Editing a minibinder against a Priestia WXG100 protein

The target is a WXG100 family type VII secretion target from Priestia.

Target sequence: MNIDKTEKLLKEKEALDELDQKLLHYINQVKTEEHVFRQLVNELGTWKSGNGSESFEEASEDFLKTFGQKVSQLEAISIEISGAKQGIDALINVEMNKGPKW

Starting minibinder, 85 residues: MSKAEALEIILENLDEAEDVLEEKGNEKAIRLVRLMKKFYVFMFLDDDDDDDDEETLQHLISRAEVMTRLILRAAEDDDDDDDDD

Co-folded model of the target and the binder:
């Protein structure tokens, strides 16, 4: 077992875990704000002049679709981070199985 | 046009709309404009730039202007019902 290599791998995994925690927290905040946005649109979209509210709701959904694509990109990055952490675990297992040192 | 210039245009239009809405006191519309500003900063700041073409940036500016105008209109329709008793 190469202790220096194993220690580097653990530190890399820890850094990825911290990144993922911050990213997931940010994603959750953004999704909450998206919900608030939809509520505000619904509350304001009760116009007396009929067609206006329909245009407002349509424009709002178009805006949120673009935003949702960005959120999905962030979620994909979190999945990639999880895969990288699993790869690091595999590398650590290889190092731990390289001949004993007593 | 750069990505930073496009964001500045979008945020300036939203800032103007926010000022109008604060004078009217429409809290729902104010919150909506503030959320739009946060969302646009998020969309532009998080993705440095790759290679955004001018047509994409102009399209985003136009959509922001349309949405901003619709929020202002929604707030006016919401407030402009003095005869609707």
């Amino acid at each position: 077992m190469n202790i220096d290599k194993t220690e580097k791998l653990l530190k890399e995994k820890e850094a990825l875990d911290e990144l993922d925690q911050k990213l997931l927290h940010y994603i959750n905040q953004v999704k909450t704000e998206e919900h608030v946005f939809r509520q505000l649109v619904n509350e304001l979209g009760t116009w007396k002049s009929g067609n206006g509210s329909e245009s407002f709701e349509e424009a709002s959904e178009d805006f949120l679709k673009t935003f949702g694509q960005k959120v999905s990109q962030l979620e994909a990055i979190s999945i990639e981070i999880s895969g990288a952490k699993q790869g690091i675990d595999a590398l650590i297992n290889v190092e731990m199985n390289k001949g004993p040192k007593w | 046009m750069s990505k930073a210039e496009a964001l500045e245009i979008i945020l300036e239009n939203l800032d103007e709309a926010e000022d109008v809405l604060e004078e009217k006191g429409n809290e729902k519309a104010i919150r909506l404009v503030r959320l739009m500003k946060k969302f646009y900063v998020f969309m532009f700041l998080d993705d440095d730039d790759d290679d955004d073409d001018e047509e994409t940036l102009q399209h985003l500016i136009s959509r922001a202007e349309v949405m901003t105008r619709l929020i202002l209109r929604a707030a006016e329709d919401d407030d402009d019902d003095d005869d609707d008793d």

Nothing here is measured in a lab: every structure and every effect on binding is a model's prediction.

With Lys28 to Trp, Leu35 to Asp, Tyr40 to Val and Met43 to Arg, the binder is predicted to hold the target far less firmly than the starting design, our first reference. All four sit on the binder's second helix. In the reference, Lys28 forms a salt bridge with target Glu43, Leu35 rests against target Glu33, Val36 and Phe37, and Tyr40 and Met43 both meet target Phe63. The variant cannot be placed reliably on the target. Putting charges against aromatic rings is a likely cost, though no single swap can be blamed.

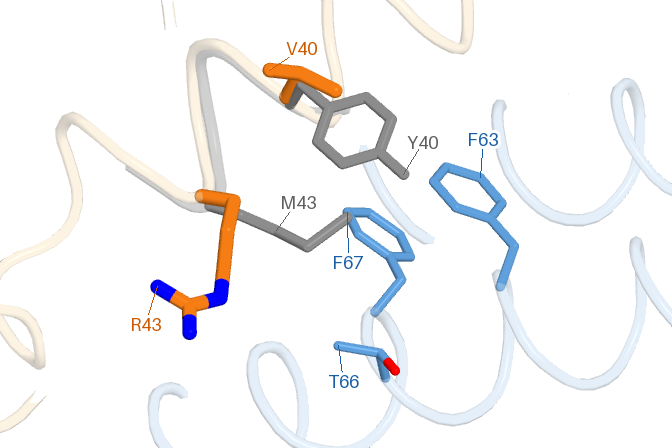
Met43 to Arg and Tyr40 to Val, laid onto the earlier pose, with old side chains in gray, new ones in orange, and target Phe63, Thr66 and Phe67 in blue. In every panel, a dashed line is a polar contact in that particular model; the text goes by what most predictions agree on, which may be fewer bonds.

Consider Ala74 to Val, which worsens predicted binding. On the binder's third helix, the alanine tucks against target Trp47 and Phe56. Valine keeps Phe56 but trades Trp47 for target Leu44, and binder Arg63 stops packing against target Asp62. The branched side chain may be bulky enough to nudge the helix out of position.

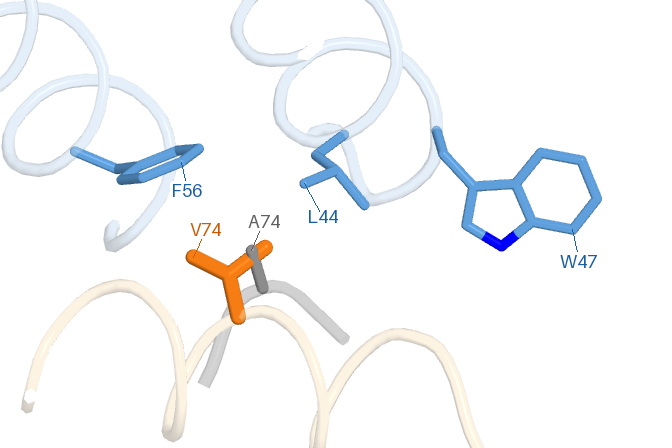
Ala74 to Val, with target Leu44, Trp47 and Phe56.

One would expect the Tyr40 to Phe variant to bind far more weakly than the reference. The tyrosine lies against target Phe63, and removing just its hydroxyl leaves the model unsure where the binder sits. The contacts do not explain this, since phenylalanine keeps the ring.

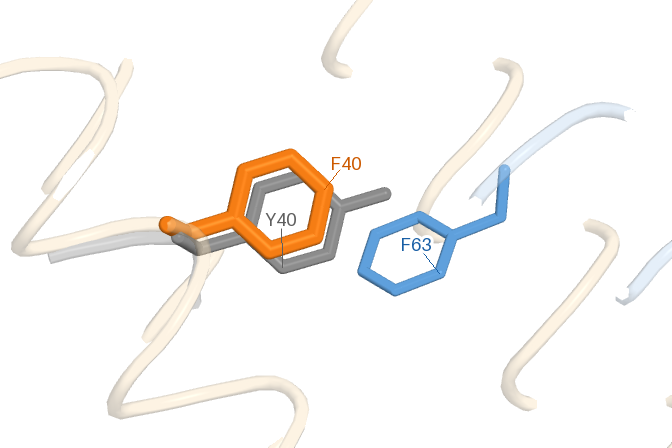
Tyr40 to Phe beside target Phe63.

Next come Arg31 to Glu, Phe39 to Leu, Met67 to Lys and Ala74 to Asp. The predicted call is much reduced binding. Binder Arg31 only grazes the target, but Phe39 nestles among target Phe37, Phe63 and Phe67, while Met67 and Ala74 both cover target Phe56. No dependable complex emerges for the variant. Losing a central ring while adding charges to a greasy patch is a plausible cause.

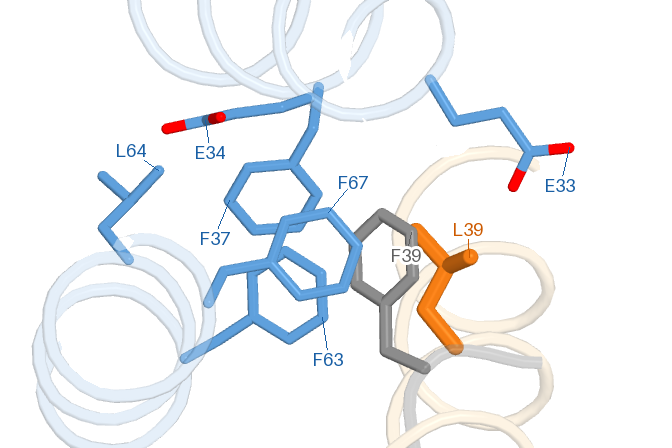
Phe39 to Leu among target Glu33, Glu34, Phe37, Phe63, Leu64 and Phe67.

According to the prediction, Arg31 to His, Leu35 to Phe and Arg73 to Leu make the binder far worse at holding the target. The two arginines are peripheral in the reference, with Arg31 brushing target Val36 and Leu40, and Arg73 brushing target Trp47. Leu35 sits squarely against the target helix, so a ring there may be too large. That remains a guess, as the swaps come together and the variant has no trustworthy placement.

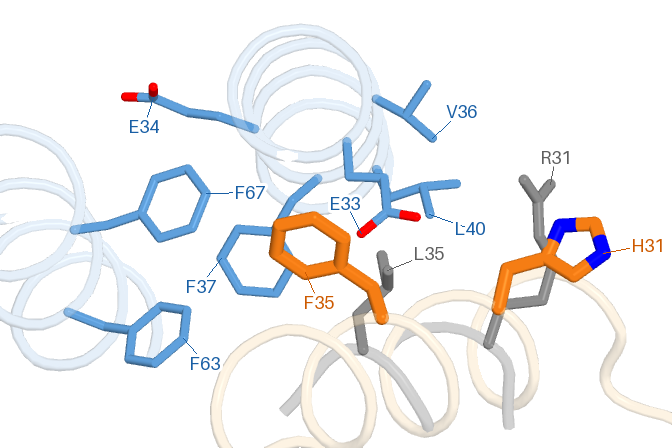
Leu35 to Phe and Arg31 to His, with target residues including Glu33, Val36, Phe37 and Leu40.

Modelling Asp81 to Val suggests essentially unchanged binding. This position lies in the binder's acidic tail, and neither side chain makes lasting contact with the target. Elsewhere, the salt bridge from binder Asp47 to target Lys70 disappears at little apparent cost. The swap is not kept.

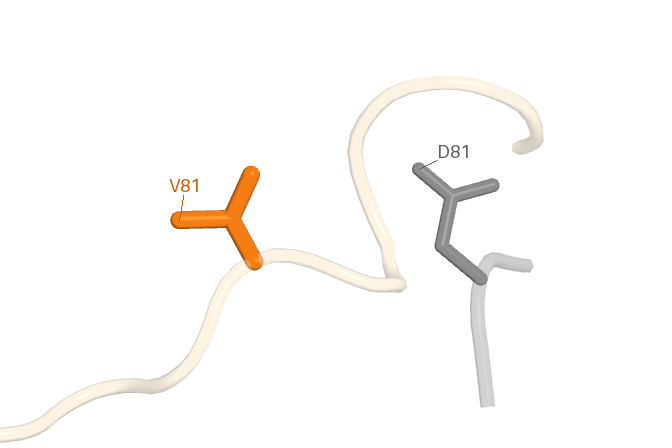
Asp81 to Val, with the old binder laid onto the new pose and no target residue near enough to draw.

With Phe39 to Asn, Met43 to Ile, Met67 to Phe and Ala74 to Val, the binder is predicted to hold the target less firmly. In the reference, these positions together cover target Phe37, Phe56, Phe63 and Phe67. The variant's position is too uncertain to read new contacts. Val74 has already proved unfavorable alone, and a small polar asparagine seems a poor substitute for the ring at 39, so little can be concluded about the other two swaps.

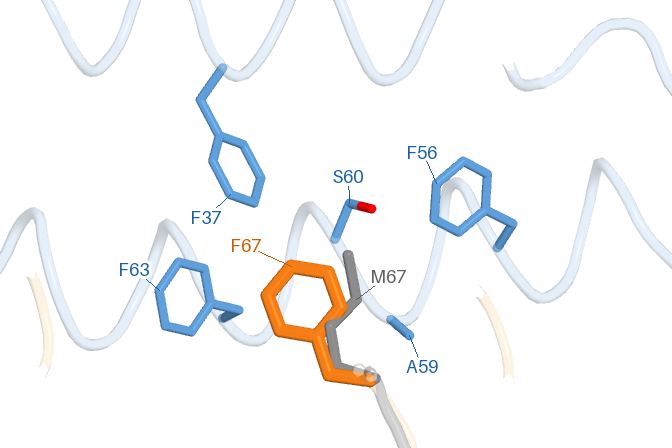
Met67 to Phe, laid onto the earlier pose, with target Phe37, Phe56, Ala59, Ser60 and Phe63.

Consider Ala29 to Glu, Arg31 to Phe and Leu70 to Val, which together sharply worsen predicted binding. Ala29 and Arg31 make only glancing contact, near target Leu44 and Leu40 respectively, while Leu70 leans on target Phe56. The model finds no convincing arrangement for the variant. Valine has less reach than leucine and suits a helix less well, and glutamate brings charge near a nonpolar surface, so either could contribute.

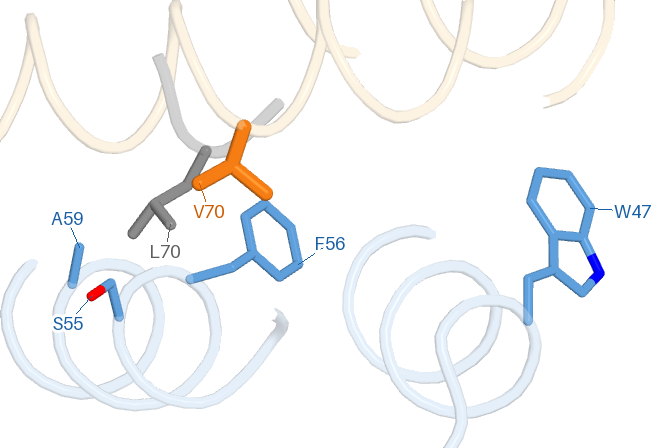
Leu70 to Val, with target Trp47, Ser55, Phe56 and Ala59.

One would expect the Phe39 to Tyr variant to bind far more weakly than the reference. Binder Phe39 is enclosed by target Glu33, Glu34, Phe37, Phe63 and Phe67, and with a hydroxyl added, the complex no longer settles into a reliable arrangement. The pocket probably lacks either room for that oxygen or a hydrogen-bond partner to make up for burying it.

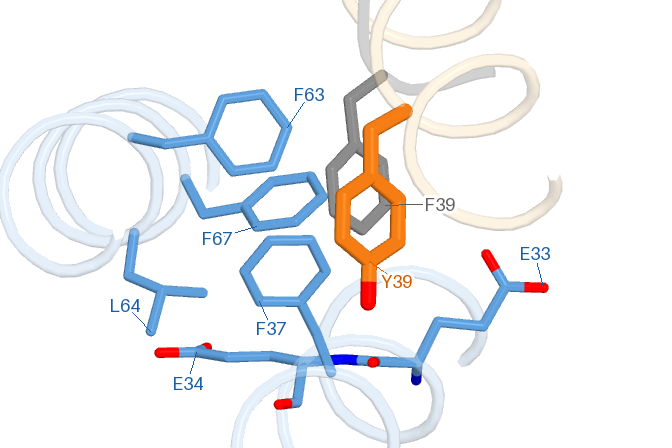
Phe39 to Tyr among target Glu33, Glu34, Phe37, Phe63, Leu64 and Phe67.

Next are Lys38 to Arg, Asp47 to Glu and Ile71 to Thr. The predicted call is about the same binding. Arginine preserves the salt bridge to target Glu33, though not the lysine's packing against it. Glu47 only brushes target Lys70, where aspartate formed a salt bridge. Thr71 retains just a trace of the isoleucine's contact with target Phe56, and binder Met67 loses target Phe37. These contacts appear to have some slack, and the starting design remains the reference.

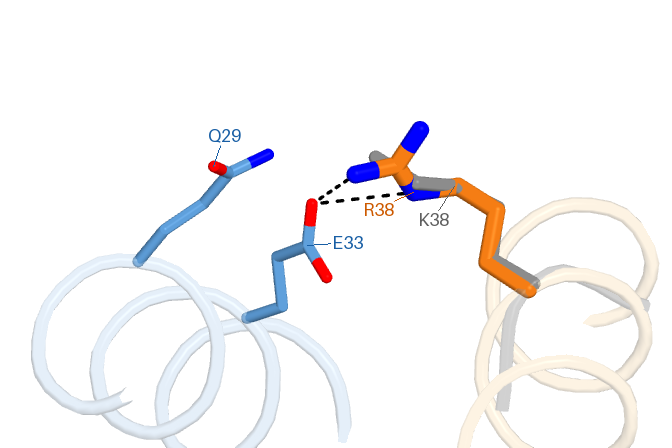
Lys38 to Arg, with target Gln29 and Glu33.

According to the prediction, Phe42 to Val makes the binder better at holding the target. Near the end of the second helix, the phenylalanine touches target Tyr26, Val30, Phe67, Lys70 and Leu74. Valine keeps only Tyr26 and Phe67, and the bridge from binder Asp47 to target Lys70 goes too. The contacts alone do not explain the gain, but the large ring may crowd this end of the interface. The Val42 variant becomes the reference.

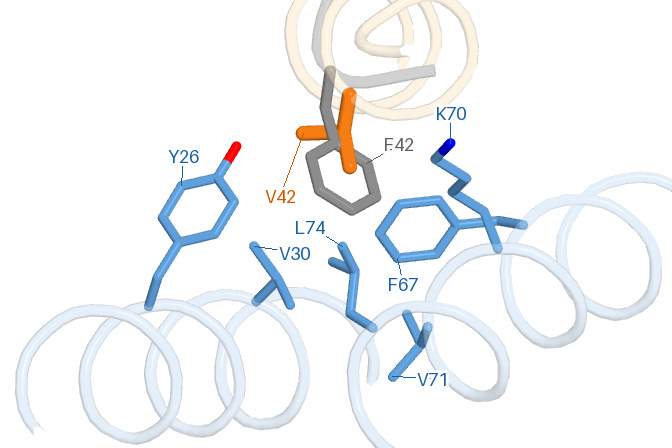
Phe42 to Val, with target Tyr26, Val30, Phe67, Lys70, Val71 and Leu74.

Modelling Asp47 to Val, Met67 to Phe and Asp77 to Glu suggests better binding. In the loop after the second helix, Asp47 has no steady partner by now, whereas valine finds target Ile77. Binder Phe67 keeps the methionine's contacts with target Phe37, Phe56, Ala59 and Ser60 and adds target Phe63. Position 77 shifts from target Lys48 to Trp47.

The added nonpolar packing may outweigh the losses, which are binder Lys28's bridge to target Glu43, Met36's contact with target Phe37 and Phe39's with target Leu64. The credit cannot be divided, and all three swaps pass into the new reference.

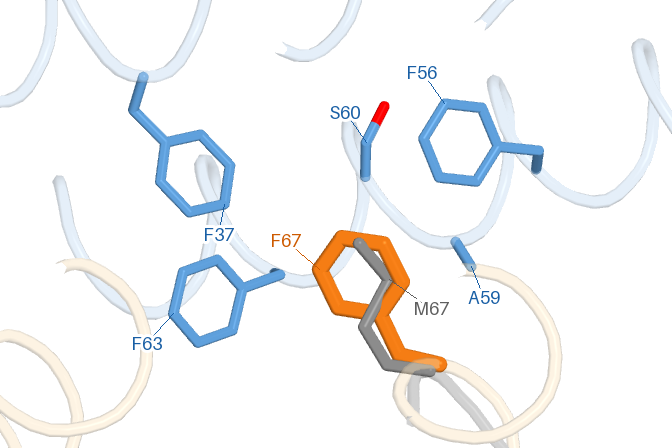
Met67 to Phe, with target Phe37, Phe56, Ala59, Ser60 and Phe63.

With Ala29 to Glu, Leu32 to Tyr and Val42 to Ile, the binder is predicted to hold the target far less firmly. Glu29 presses against target Leu44, which alanine only grazed. Tyr32 keeps target Phe37, Val41 and Phe56 but exchanges Leu40 for Leu44, and Ile42 adds target Val30. Despite some gains elsewhere, binder Phe67 loses target Phe37 and Phe56, and Lys28 loses target Leu44. One reading is that the bulky tyrosine displaces binder Phe67 from the rings they share.

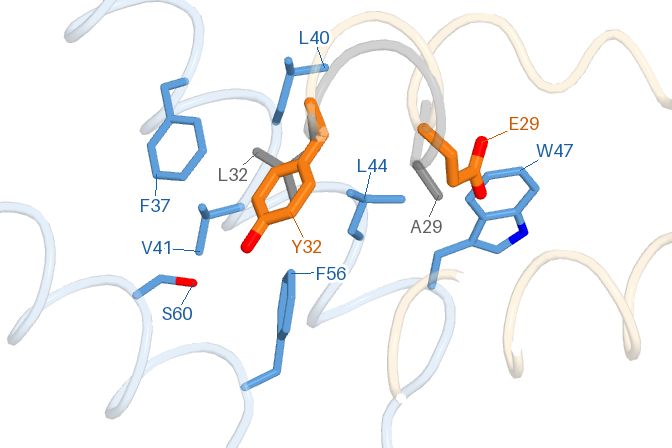
Leu32 to Tyr and Ala29 to Glu, with target residues including Phe37, Leu40, Val41, Leu44 and Phe56.

Consider Leu70 to Arg, which worsens predicted binding. The leucine rests on target Ser55 and Phe56, and arginine leaves them to form a salt bridge with target Glu54. Binder Arg73 loses target Trp47, while Leu45 and Ile71 pick up target Tyr26 and Phe56 respectively. In this setting, a charge pair that probably competes with water may not repay the lost packing.

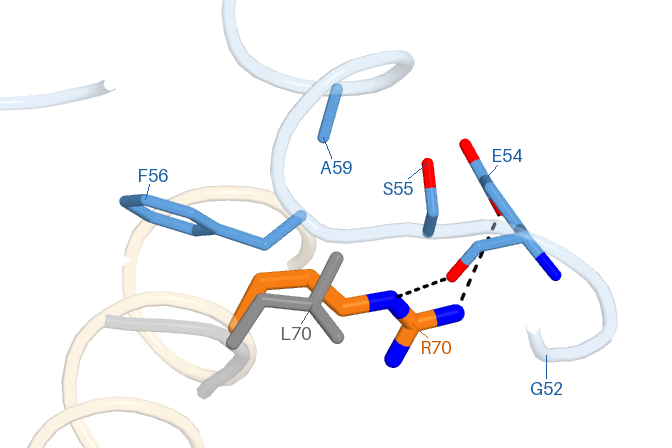
Leu70 to Arg, with target Gly52, Glu54, Ser55, Phe56 and Ala59.

One would expect the variant with Ala29 to Gln, Leu32 to Phe, Phe67 to Val and Arg73 to Lys to bind far more weakly than the reference. Gln29 stays marginal, and Phe32 trades target Val41 for Leu44. Val67 hardly reaches target Phe56 and Ala59, leaving most of the ring's former patch uncovered, and Lys73 gives up target Trp47. Binder Lys28 regains its salt bridge, but Leu35, Ala74 and Glu77 all lose packing. More bulk at 32 with much less at 67 may loosen the third helix from the target.

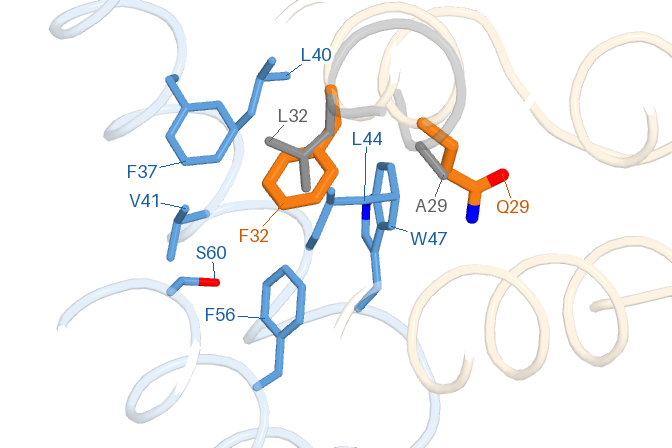
Leu32 to Phe and Ala29 to Gln, with target residues including Phe37, Leu40, Val41, Leu44 and Phe56.

Now take Met43 to Ile, Arg63 to Gln, Phe67 to Leu and Leu70 to Arg. The predicted call is enhanced binding. Ile43 keeps the methionine's contacts with target Phe63, Thr66 and Phe67. Where Arg63 hydrogen-bonds only to target Thr66, glutamine also bonds to target Asp62 and lies against Phe63. Leu67 holds the ring's former contacts except target Phe37, which binder Met36 picks up. Binder Val47 and Ile71 gain target Gln73 and Phe56 respectively, while Lys28 loses target Leu44.

Arg70, unfavorable alone, now stays against target Ser55 and Phe56 and hydrogen-bonds to the serine. Its value seems to depend on its neighbors, perhaps on room left by the smaller Leu67, although the other swaps could simply outweigh it. All four are carried into the new reference.

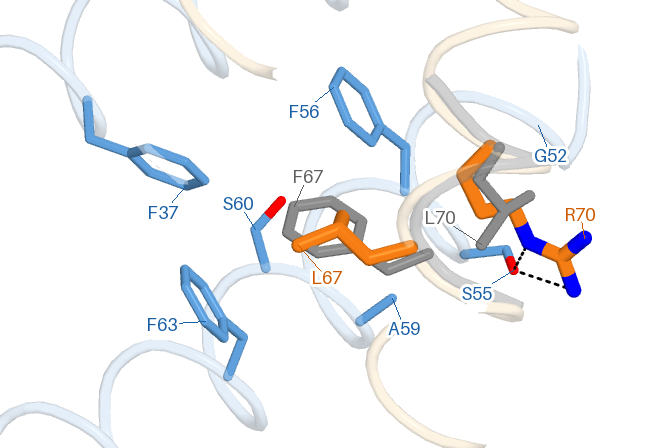
Phe67 to Leu and Leu70 to Arg, with target residues including Phe37, Ser55, Phe56, Ala59 and Phe63.

According to the prediction, Leu35 to Gln, Lys38 to Glu, Tyr40 to Asn and Leu67 to Phe make the binder far worse at holding the target. No reliable complex is found, so the old contacts are the only guide. Glu38 would face target Glu33 with a like charge in place of a salt bridge, and polar amides replace the side chains resting on target Phe37 and Phe63. Phenylalanine at 67 has featured in an earlier reference, which makes the second-helix swaps the likelier cause.

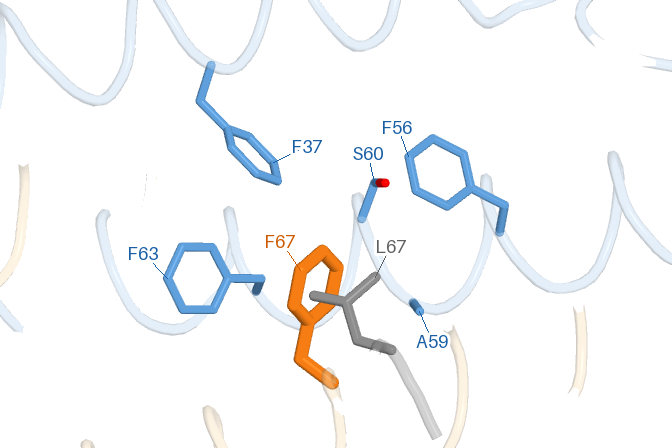
Leu67 to Phe, with target Phe37, Phe56, Ala59, Ser60 and Phe63.

Modelling Asn26 to Trp, Arg31 to Met and Asp78 to Gln suggests poorer binding. Trp26, in the loop before the second helix, loses the asparagine's faint touch on target Leu44. Met31 meets target Leu40 as arginine does, and Gln78 gains only a slight contact with target Trp47. The cost may be indirect: binder Leu32 loses its packing against target Val41, as does Arg70 against target Ser55 and Glu77 against target Trp47.

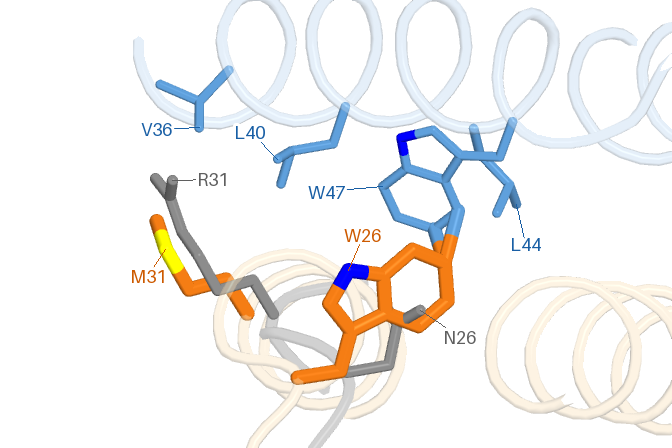
Arg31 to Met and Asn26 to Trp, with target Val36, Leu40, Leu44 and Trp47.

With Leu35 to Met, Ile43 to Glu and Gln63 to Tyr, the binder is predicted to hold the target far less firmly. The model cannot place this variant with any certainty. Glu43 would put a charge against target Phe63 and Phe67, and tyrosine is unlikely to reproduce the glutamine's hydrogen bonds to target Asp62 and Thr66. Methionine at 35, facing target Val36 and Phe37, is chemically the mildest change, but its own effect is unknown.

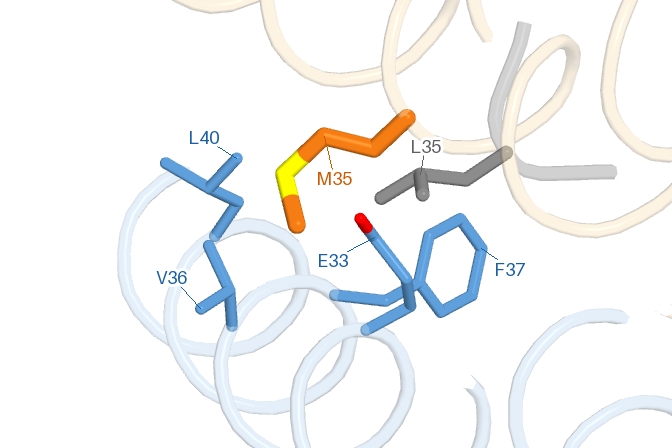
Leu35 to Met, with target Glu33, Val36, Phe37 and Leu40.

The best design overall carries Phe42 to Val, Met43 to Ile, Asp47 to Val, Arg63 to Gln, Met67 to Leu, Leu70 to Arg and Asp77 to Glu. It is predicted to bind far better than the start, and its interface is modelled with confidence.

Final sequence: MSKAEALEIILENLDEAEDVLEEKGNEKAIRLVRLMKKFYVVIFLDVDDDDDDEETLQHLISQAEVLTRRILRAAEEDDDDDDDD

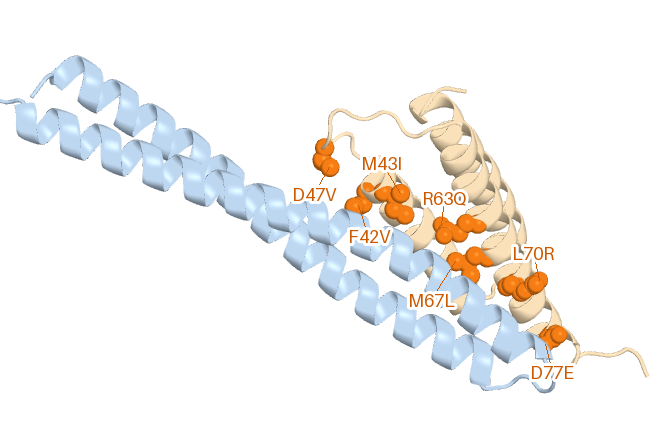
The whole final complex, with the target in pale blue, the binder in pale orange, and side chains that differ from the start as orange spheres.

The predictions favor a binder that covers the target's aromatic patch of Phe37, Phe56, Phe63 and Phe67 with closely fitted, mostly nonpolar side chains. On the binder's second helix, that means Leu32, Leu35, Met36, Phe39, Tyr40 and Ile43. The clearest evidence comes from single swaps, which favor phenylalanine over tyrosine at 39, tyrosine over phenylalanine at 40, and valine over phenylalanine at 42. On the third helix, they favor a small alanine at 74, while the combined swaps point to a sizeable nonpolar residue at 67, either leucine or phenylalanine.

Around that core, the favored design pairs binder Lys28 and Lys38 with target Glu43 and Glu33, and hydrogen-bonds Gln63 to target Asp62 and Thr66. It also sets a nonpolar Val47 against target Ile77, and Glu77 against target Trp47. None of these is tested alone. Binder position 70 appears to do best when it stays against target Phe56, which arginine does only alongside other swaps.

The predictions argue against charges facing the aromatic patch at binder positions 35, 43, 67 and 74, rings at 32 or 35, a short valine at 67, and an acid opposite target Glu33, though each warning comes from combined swaps. They also favor fit over sheer contact, since a smaller side chain at 42 improves predicted binding while touching less of the target.